# Recognizing a helical surface on a tetratricopeptide repeat protein

A tetratricopeptide repeat protein from Streptomyces lunaelactis poses a problem of mixed chemistry. Glycines leave shallow patches on its helices, and hydrophobic side chains lie among asparagines, serines, histidines and arginines. A binder has to cover the nonpolar surface without leaving buried polar groups unpaired.

Target sequence: MCEQRLGKEDGTTVLATGNLAGSLFGLGEYRTALTLYQDMHRRRRRASGENSLVTLHAEANIAITLHKLGDYEEARAINADLLPRFERAAGKDHSGTTLTRSRLVMNLRALGRDEEADEVHGGIPRF

Starting minibinder, 63 residues: MSLEAVLALARAATELAGDDVDGFNVLDESEETATFFVYAKGKLYALIYDKRTKRVTVRDLDA

Folding the sequences together gives this model.
Amino acid sequence: MCEQRLGKEDGTTVLATGNLAGSLFGLGEYRTALTLYQDMHRRRRRASGENSLVTLHAEANIAITLHKLGDYEEARAINADLLPRFERAAGKDHSGTTLTRSRLVMNLRALGRDEEADEVHGGIPRF
Amino acid sequence: MSLEAVLALARAATELAGDDVDGFNVLDESEETATFFVYAKGKLYALIYDKRTKRVTVRDLDA
Repeated sequence: MCEQRLGKEDGTTVLATGNLAGSLFGLGEYRTALTLYQDMHRRRRRASGENSLVTLHAEANIAITLHKLGDYEEARAINADLLPRFERAAGKDHSGTTLTRSRLVMNLRALGRDEEADEVHGGIPRF
Repeated sequence: MSLEAVLALARAATELAGDDVDGFNVLDESEETATFFVYAKGKLYALIYDKRTKRVTVRDLDA
């Protein structure tokens, strides 16, 4: 199955698409990683629905990759939308939710929006 | 990050979940460690690469 995506049948180690995307991300090949993460997100959404945890995590991979590419506002918009969706799907204390909150703070700081970042980071209820 | 760290993390992710890995990304990197997050098997894991020992520790973040 994985070899069909890579088109190889020799002794080369077959990497799943997720491992390839993550490896490229780790090596700094963010544009190629982004293409793979977007494809994975589309497939997860079709298979599991828009608000399943696997789909939300696939969207999160897109957002962090956009951040690495310097597209901070686009990354912020995705994470701002993801945060309430993670909260509804898994709860406020779930690791997916808390990681998304941290990433939203990182987006806001990169945009120079430190007051908003402090508000998100502090965990102070808006209510 | 180094190719060695990336390959160690990729191997650890494969051992954790095979083809059911949605990729991984870095939250934090220091002189001593690199931490990658992997969603797999319905859970979020931290894979922590130790740059001195070159070993990866796997932690279930919601355990």

All structures and binding outcomes here are computational estimates, and none has been measured. Each step mutates the parent sequence, meaning the best design so far, and only advantageous steps are carried forward. Mutations arrive in groups, so their individual effects can only be inferred. Residues belong to the binder unless assigned to the target.

## Helix 1 and the loops

Step 1, A10L with D20P, is predicted to be damaging. Both positions initially just graze the target. L10 in helix 1 now rests against target N19, and P20 in the loop against target L15, but strand 1 loses hydrogen bonds to target N61 and R103. The added packing may not repay that loss.

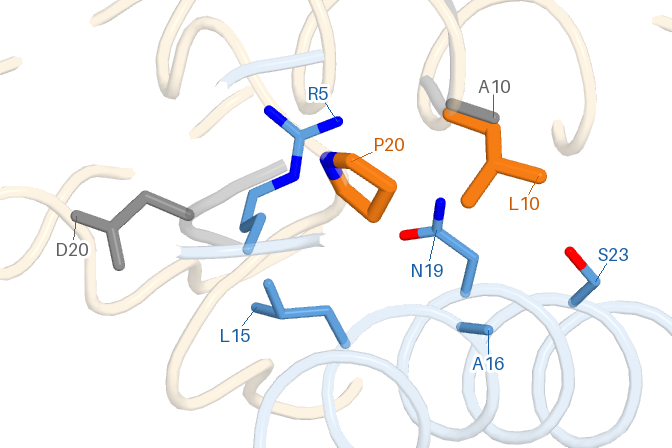
D20P and A10L near target L15, N19 and S23, with the old binder laid onto the new pose, old side chains gray, new ones orange and target residues blue. Here and below, any dashes link polar atoms that lie close in one sampled model; some don't hold up in repeat predictions, and the text doesn't count them.

Step 2 combines G18S, D20G and D62S and is predicted to be severely damaging. Positions 18 and 20 make little or no contact in either form. Near the C-terminus, D62 hydrogen-bonds to target H94 and S95, whereas the shorter, uncharged serine has no lasting contact.

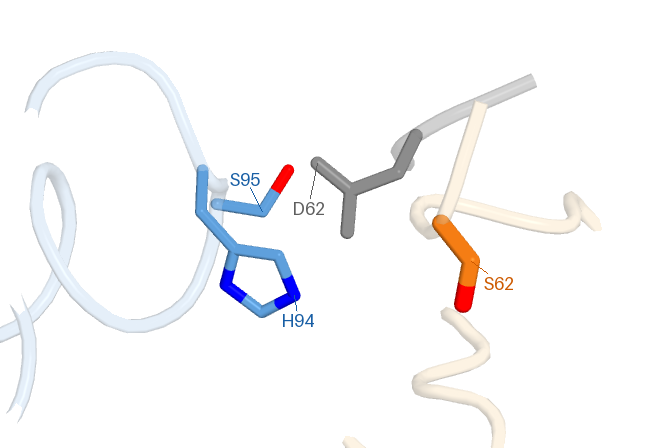
D62S beside target H94 and S95.

## The sheet face and the termini

In step 3, L27M and Y39H are predicted to be damaging. Methionine in strand 1 gives up leucine's contact with target L99. In strand 2, Y39 covers target L53, V54 and H57, while the smaller histidine keeps only the last, probably leaving hydrophobic surface exposed.

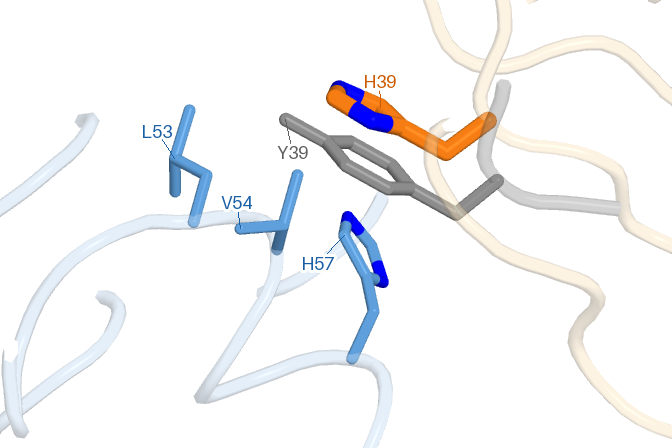
Y39H beside target L53, V54 and H57.

The prediction for step 4, M1N, V6T and D62S, is severely damaging. In the parent sequence, M1 and V6 cover the surface around target G26, and D62 holds the target loop. The variant cannot be placed reliably, so a penalty for making the N-terminal patch more polar remains conjecture.

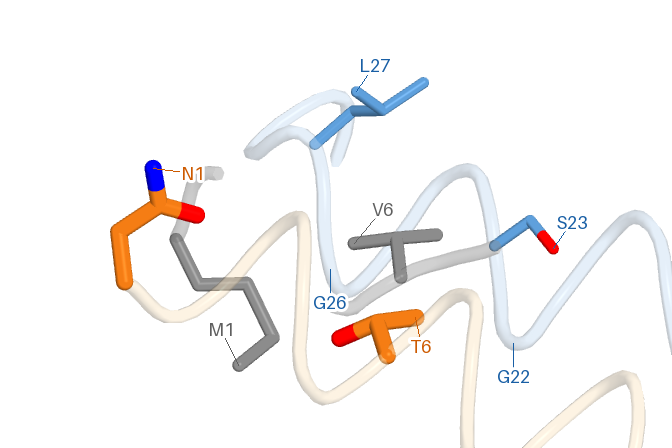
V6T and M1N near target S23, G26 and L27.

Step 5 introduces Y39F, L44V and D62G, a set predicted to be highly damaging. F39 keeps tyrosine's packing partners without the hydroxyl. However, the shorter V44 in strand 3 no longer reaches target H57, and G62 forfeits the hydrogen bonds to target H94 and S95.

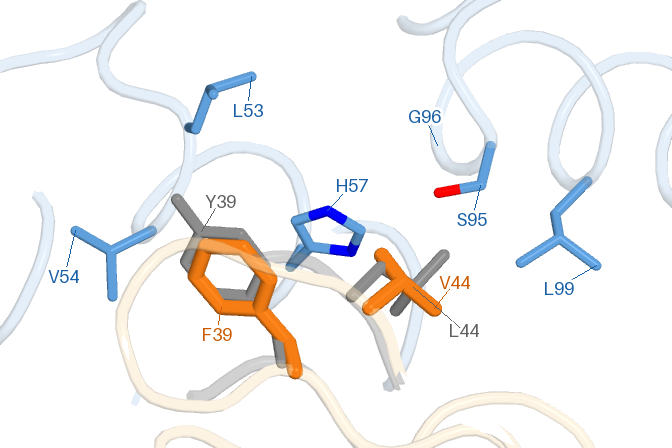
Y39F and L44V with target L53, V54, H57 and S95.

## The strands around target N61 and H57

Step 6, M1N with N25L, is predicted to be severely damaging. N25 in strand 1 hydrogen-bonds to target N61 and R103, which a leucine side chain cannot do. No dependable pose emerges to show what replaces these contacts.

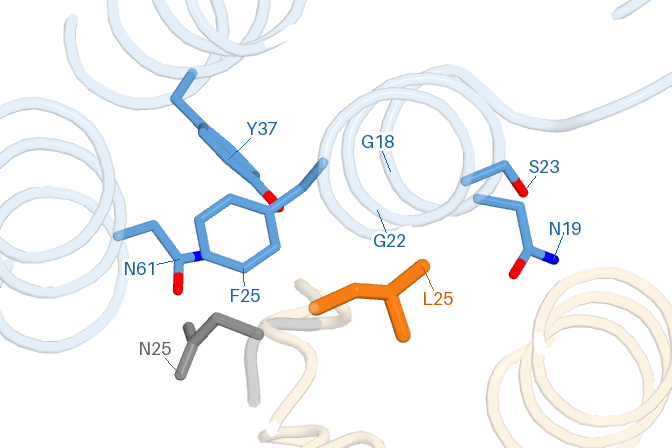
N25L near target F25, Y37 and N61, with the variant laid onto the earlier design's pose.

D20W, G23T and N25G, in step 7, are predicted to be damaging. The bulky W20 only brushes target A16, while T23 gains packing against target H57 and A58. Removing the N25 side chain sacrifices its hydrogen bonds and its contacts with target F25 and I64, which may outweigh that gain.

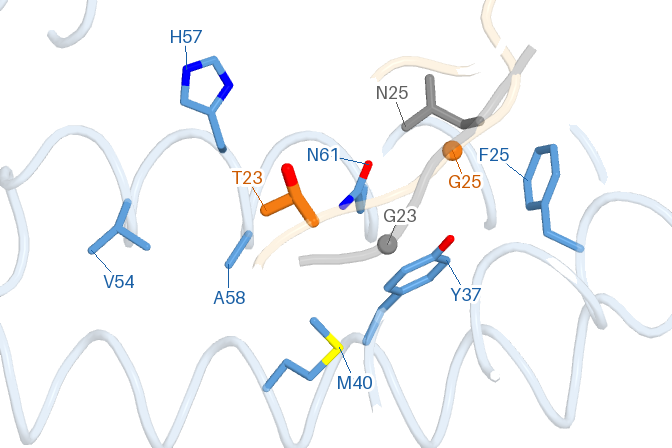
G23T and N25G among target F25, H57, A58 and N61.

Step 8 brings D19S, N25T and L44D and is predicted to be advantageous. Loop position 19 remains unengaged. T25 gives up asparagine's hydrogen bonds but nestles against target F25, Y37, N61 and I64, and its branched shape generally suits a strand.

Where L44 simply leans on target H57 and S95, D44 hydrogen-bonds to both and to the backbone of target G96. A carboxylate plausibly suits this cluster of donors better than a hydrocarbon does. Binder F37 also gains contact with target H57. All three mutations enter the parent sequence.

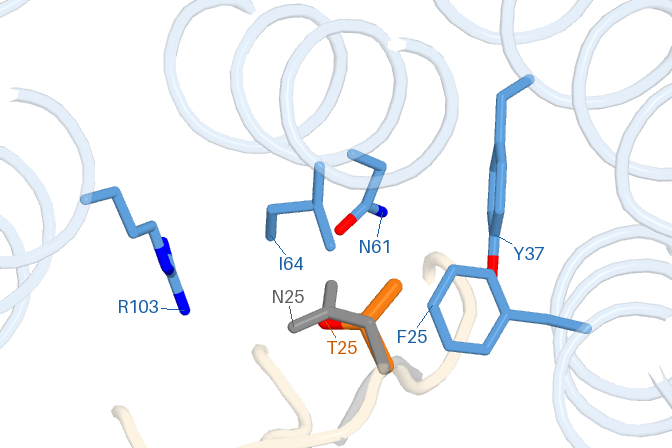
N25T among target F25, Y37, N61, I64 and R103.

## Strand 2 and its flanks

In step 9, F37D and L61T are predicted to be strongly damaging. The F37 ring lies against target H57 and L99, which aspartate scarcely reaches, and T61 largely withdraws from target S95. D44 also loses its bond to target G96, suggesting that nonpolar packing supports the nearby polar contacts.

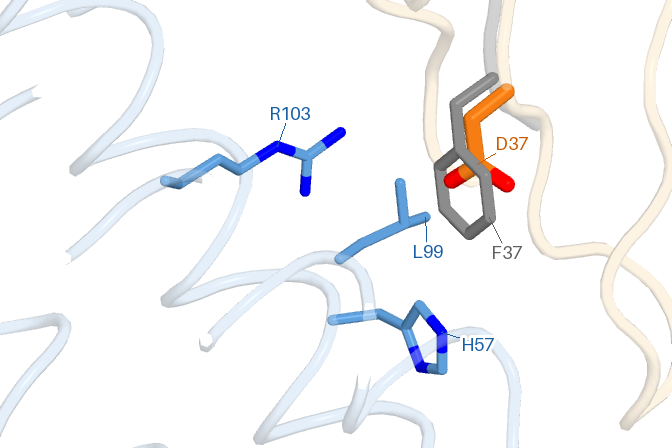
F37D near target H57, L99 and R103.

Step 10, comprising V6A, F36W and L61F, is predicted to be severely damaging. A6 retains target S23 but loses target G26 and L27, and the larger ring at 36 moves from target G26 to G22 and S23. Although F61 adds target L99, the binder shifts and F24 loses its packing. Shape appears to matter even when every replacement is hydrophobic.

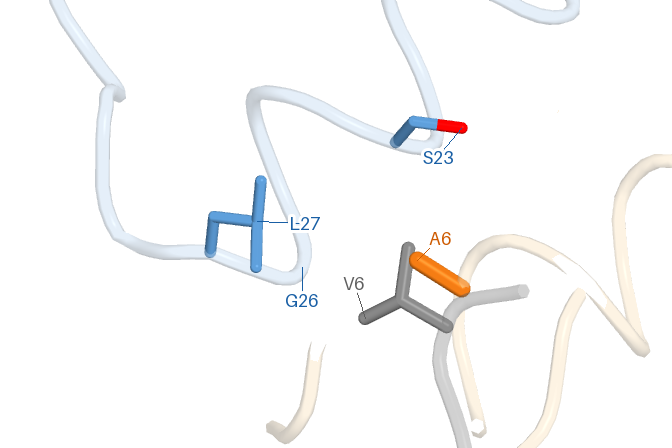
V6A beside target S23, G26 and L27.

## Strand 1 along target G22 and Y37

For step 11, D22E, F24Y and T25V, the predicted effect is highly damaging. E22 preserves the salt bridge to target R44, and Y24 adds a hydrogen bond to target S23. V25, lacking threonine's hydroxyl, loses target N61, and binder L27 leaves target L99. These modest changes do not readily explain so large a setback.

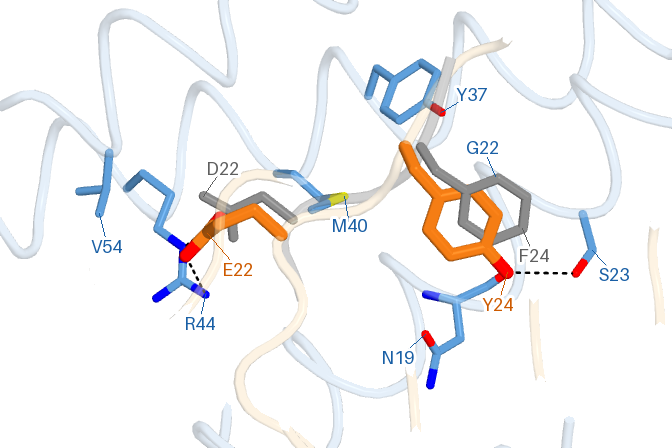
F24Y and D22E with target N19, S23, Y37, R44 and V54.

Step 12 joins M1H, F24Q and Y39W and is predicted to be severely damaging. It substitutes a polar amide for the ring lying over target G22 and S23, enlarges the ring facing target L53, V54 and H57, and alters the terminus beside target G26. The resulting pose is too uncertain to interpret.

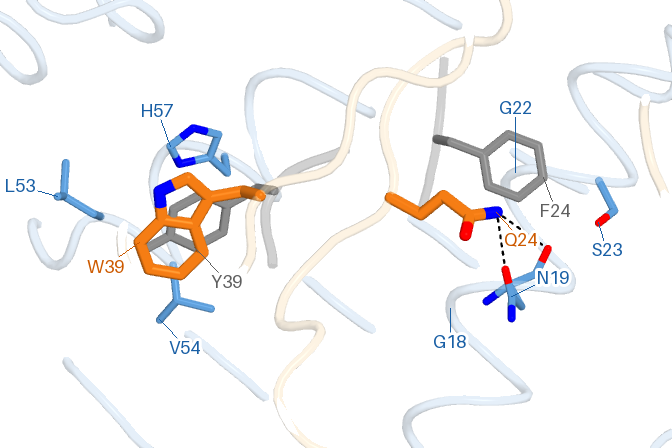
F24Q and Y39W with target G22, S23, L53, V54 and H57.

F24L and V26W, in step 13, are predicted to be strongly damaging. L24 loses both phenylalanine's packing and the backbone hydrogen bond to target Y37, while W26 abandons valine's contact with target F25. Neighboring D22 and T25 lose contacts too, as though the strand no longer seats well.

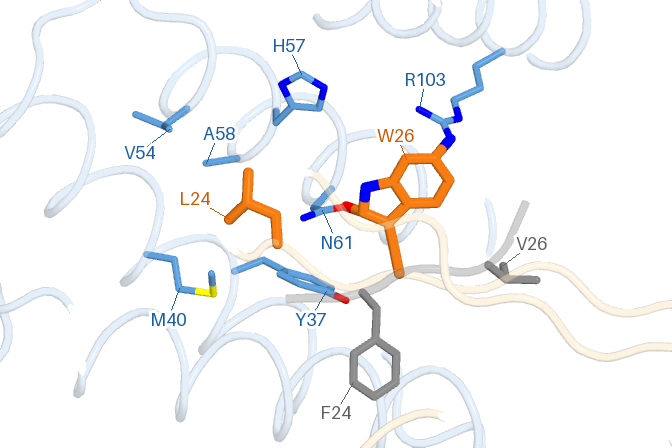
F24L and V26W near target Y37, H57 and N61, with the old binder laid onto the new pose.

Step 14, T14E with T25P, is predicted to be severely damaging. E14 in helix 1 loses threonine's hydrogen bond to target N19, and P25 only skims target Y37 and N61. Proline restricts the backbone and lacks an amide hydrogen, so it may distort strand 1.

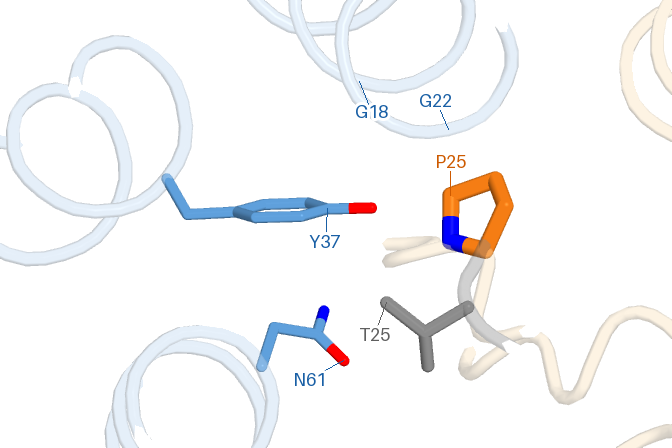
T25P near target G22, Y37 and N61, with the old binder laid onto the new pose.

## The two sides of the site, at target N19 and S95

In step 15, A13V, F36E and D44M are predicted to be highly damaging. V13 gains packing against target N19, but E36 loses the ring's contact with target G26. M44 touches target H57, S95 and L99 without replacing aspartate's hydrogen bonds, and the binder changes position.

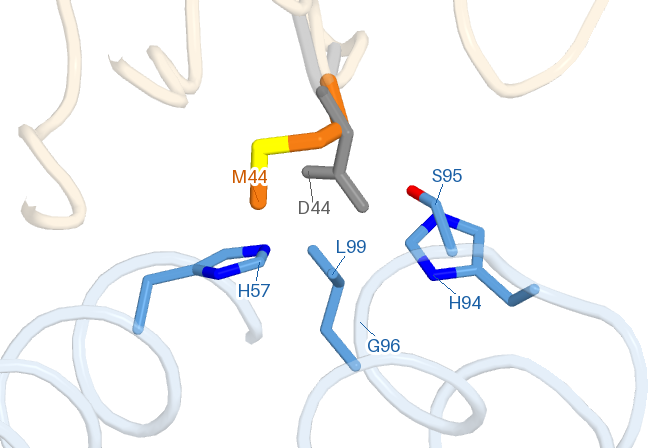
D44M among target H57, S95, G96 and L99.

Step 16 pairs S19G with D44L, and the prediction is severely damaging. G19 hardly meets the target. Restoring leucine exchanges the hydrogen bonds at 44 for simple packing, the pose moves, and D22 loses its salt bridge to target R44. This supports a role for D44, although added loop flexibility from glycine could contribute.

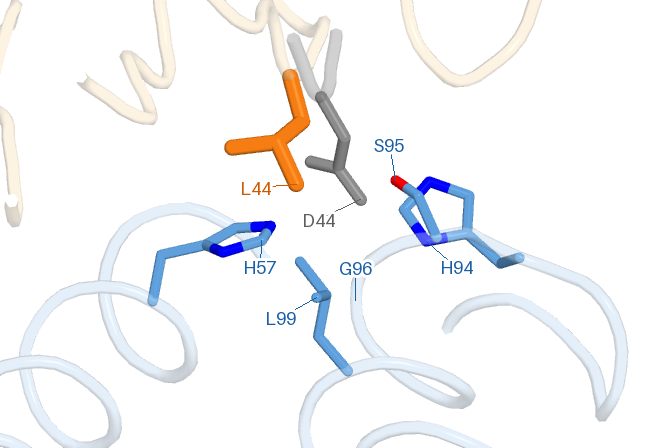
D44L beside target H57, S95 and G96.

L3N and F24M, in step 17, are predicted to be advantageous. N3 in helix 1 nearly relinquishes leucine's contact with target L27. M24 lies against target N19 and G22, where the ring covered target G22 and S23, and preserves the backbone hydrogen bond to target Y37.

A flexible, unbranched, nonpolar chain may follow this shallow surface well. Yet the contacts do not clearly explain the gain: D22 picks up target V54 but loses its bond to target N61, and T25 loses packing against target F25 and Y37. Both mutations join the parent sequence.

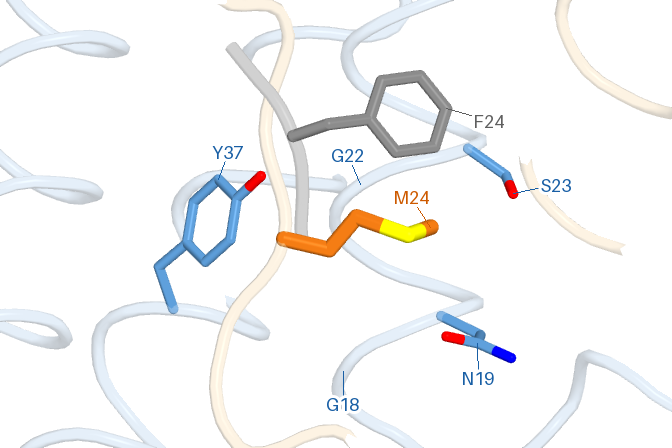
F24M beside target N19, G22, S23 and Y37.

Step 18, A10N with D44F, is predicted to be strongly damaging. Where alanine made only glancing contact, N10 hydrogen-bonds to target S23 and the backbone of target N19. F44 settles against target H57, F86 and H94, but these gains apparently cannot offset the loss of aspartate's polar network.

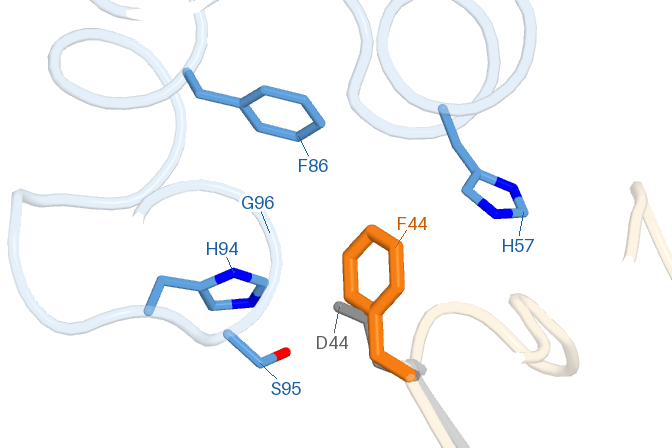
D44F among target H57, F86, H94, S95 and G96.

In step 19, T14E, T25V and V26A are predicted to be severely damaging. E14 trades the hydrogen bond to target N19 for contact with target T17, V25 moves from target N61 toward target G22 and Y37, and A26 loses target F25. The binder shifts, and D44 parts from the backbone of target G96.

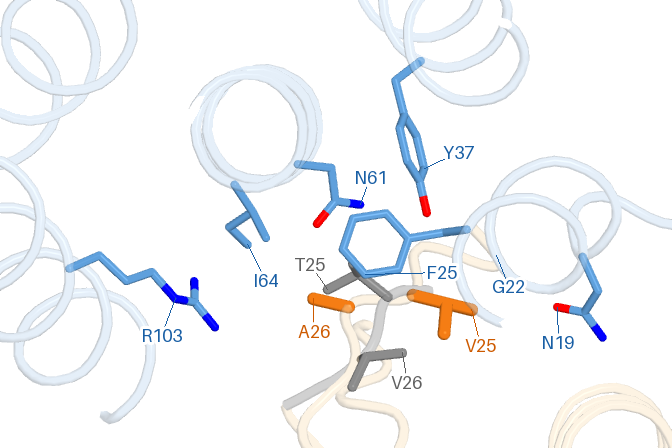
T25V and V26A near target G22, F25, Y37, N61 and I64.

## The interface as a whole

The best design comes from step 17 and carries L3N, D19S, F24M, N25T and L44D. Together these are predicted to be strongly advantageous over the start, and the interface is modelled with confidence.

Final sequence: MSNEAVLALARAATELAGSDVDGMTVLDESEETATFFVYAKGKDYALIYDKRTKRVTVRDLDA

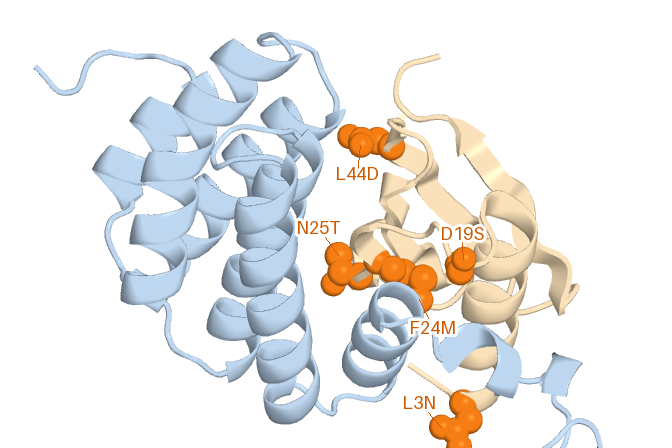
The final complex, with the target pale blue, the binder pale orange and side chains that differ from the start as orange spheres.

The predictions favor carboxylates facing the target's histidine and serine cluster: D44 for target H57, S95 and the G96 backbone, and D62 for target H94 and S95. Around them they favor nonpolar cover, with binder L27 and F37 against target L99 and Y39 across target L53, V54 and H57.

Along strand 1, the preferred pattern is D22 paired with target R44, a flexible methionine at 24 with its backbone bonded to target Y37, a small polar threonine at 25 beside target N61, and valine at 26 against target F25. Helix 1 contributes compact packing through V6 and a hydrogen bond from T14 to target N19.

The predictions disfavor combinations that replace D44 with a hydrophobe, shorten D62, put acids at 14, 36 or 37, greatly resize V26, or place glycine, proline, valine or leucine at 25. No mutation is tested alone, so each preference is provisional, but new contacts often fail to compensate for disturbing the polar bonds or the seating of strand 1.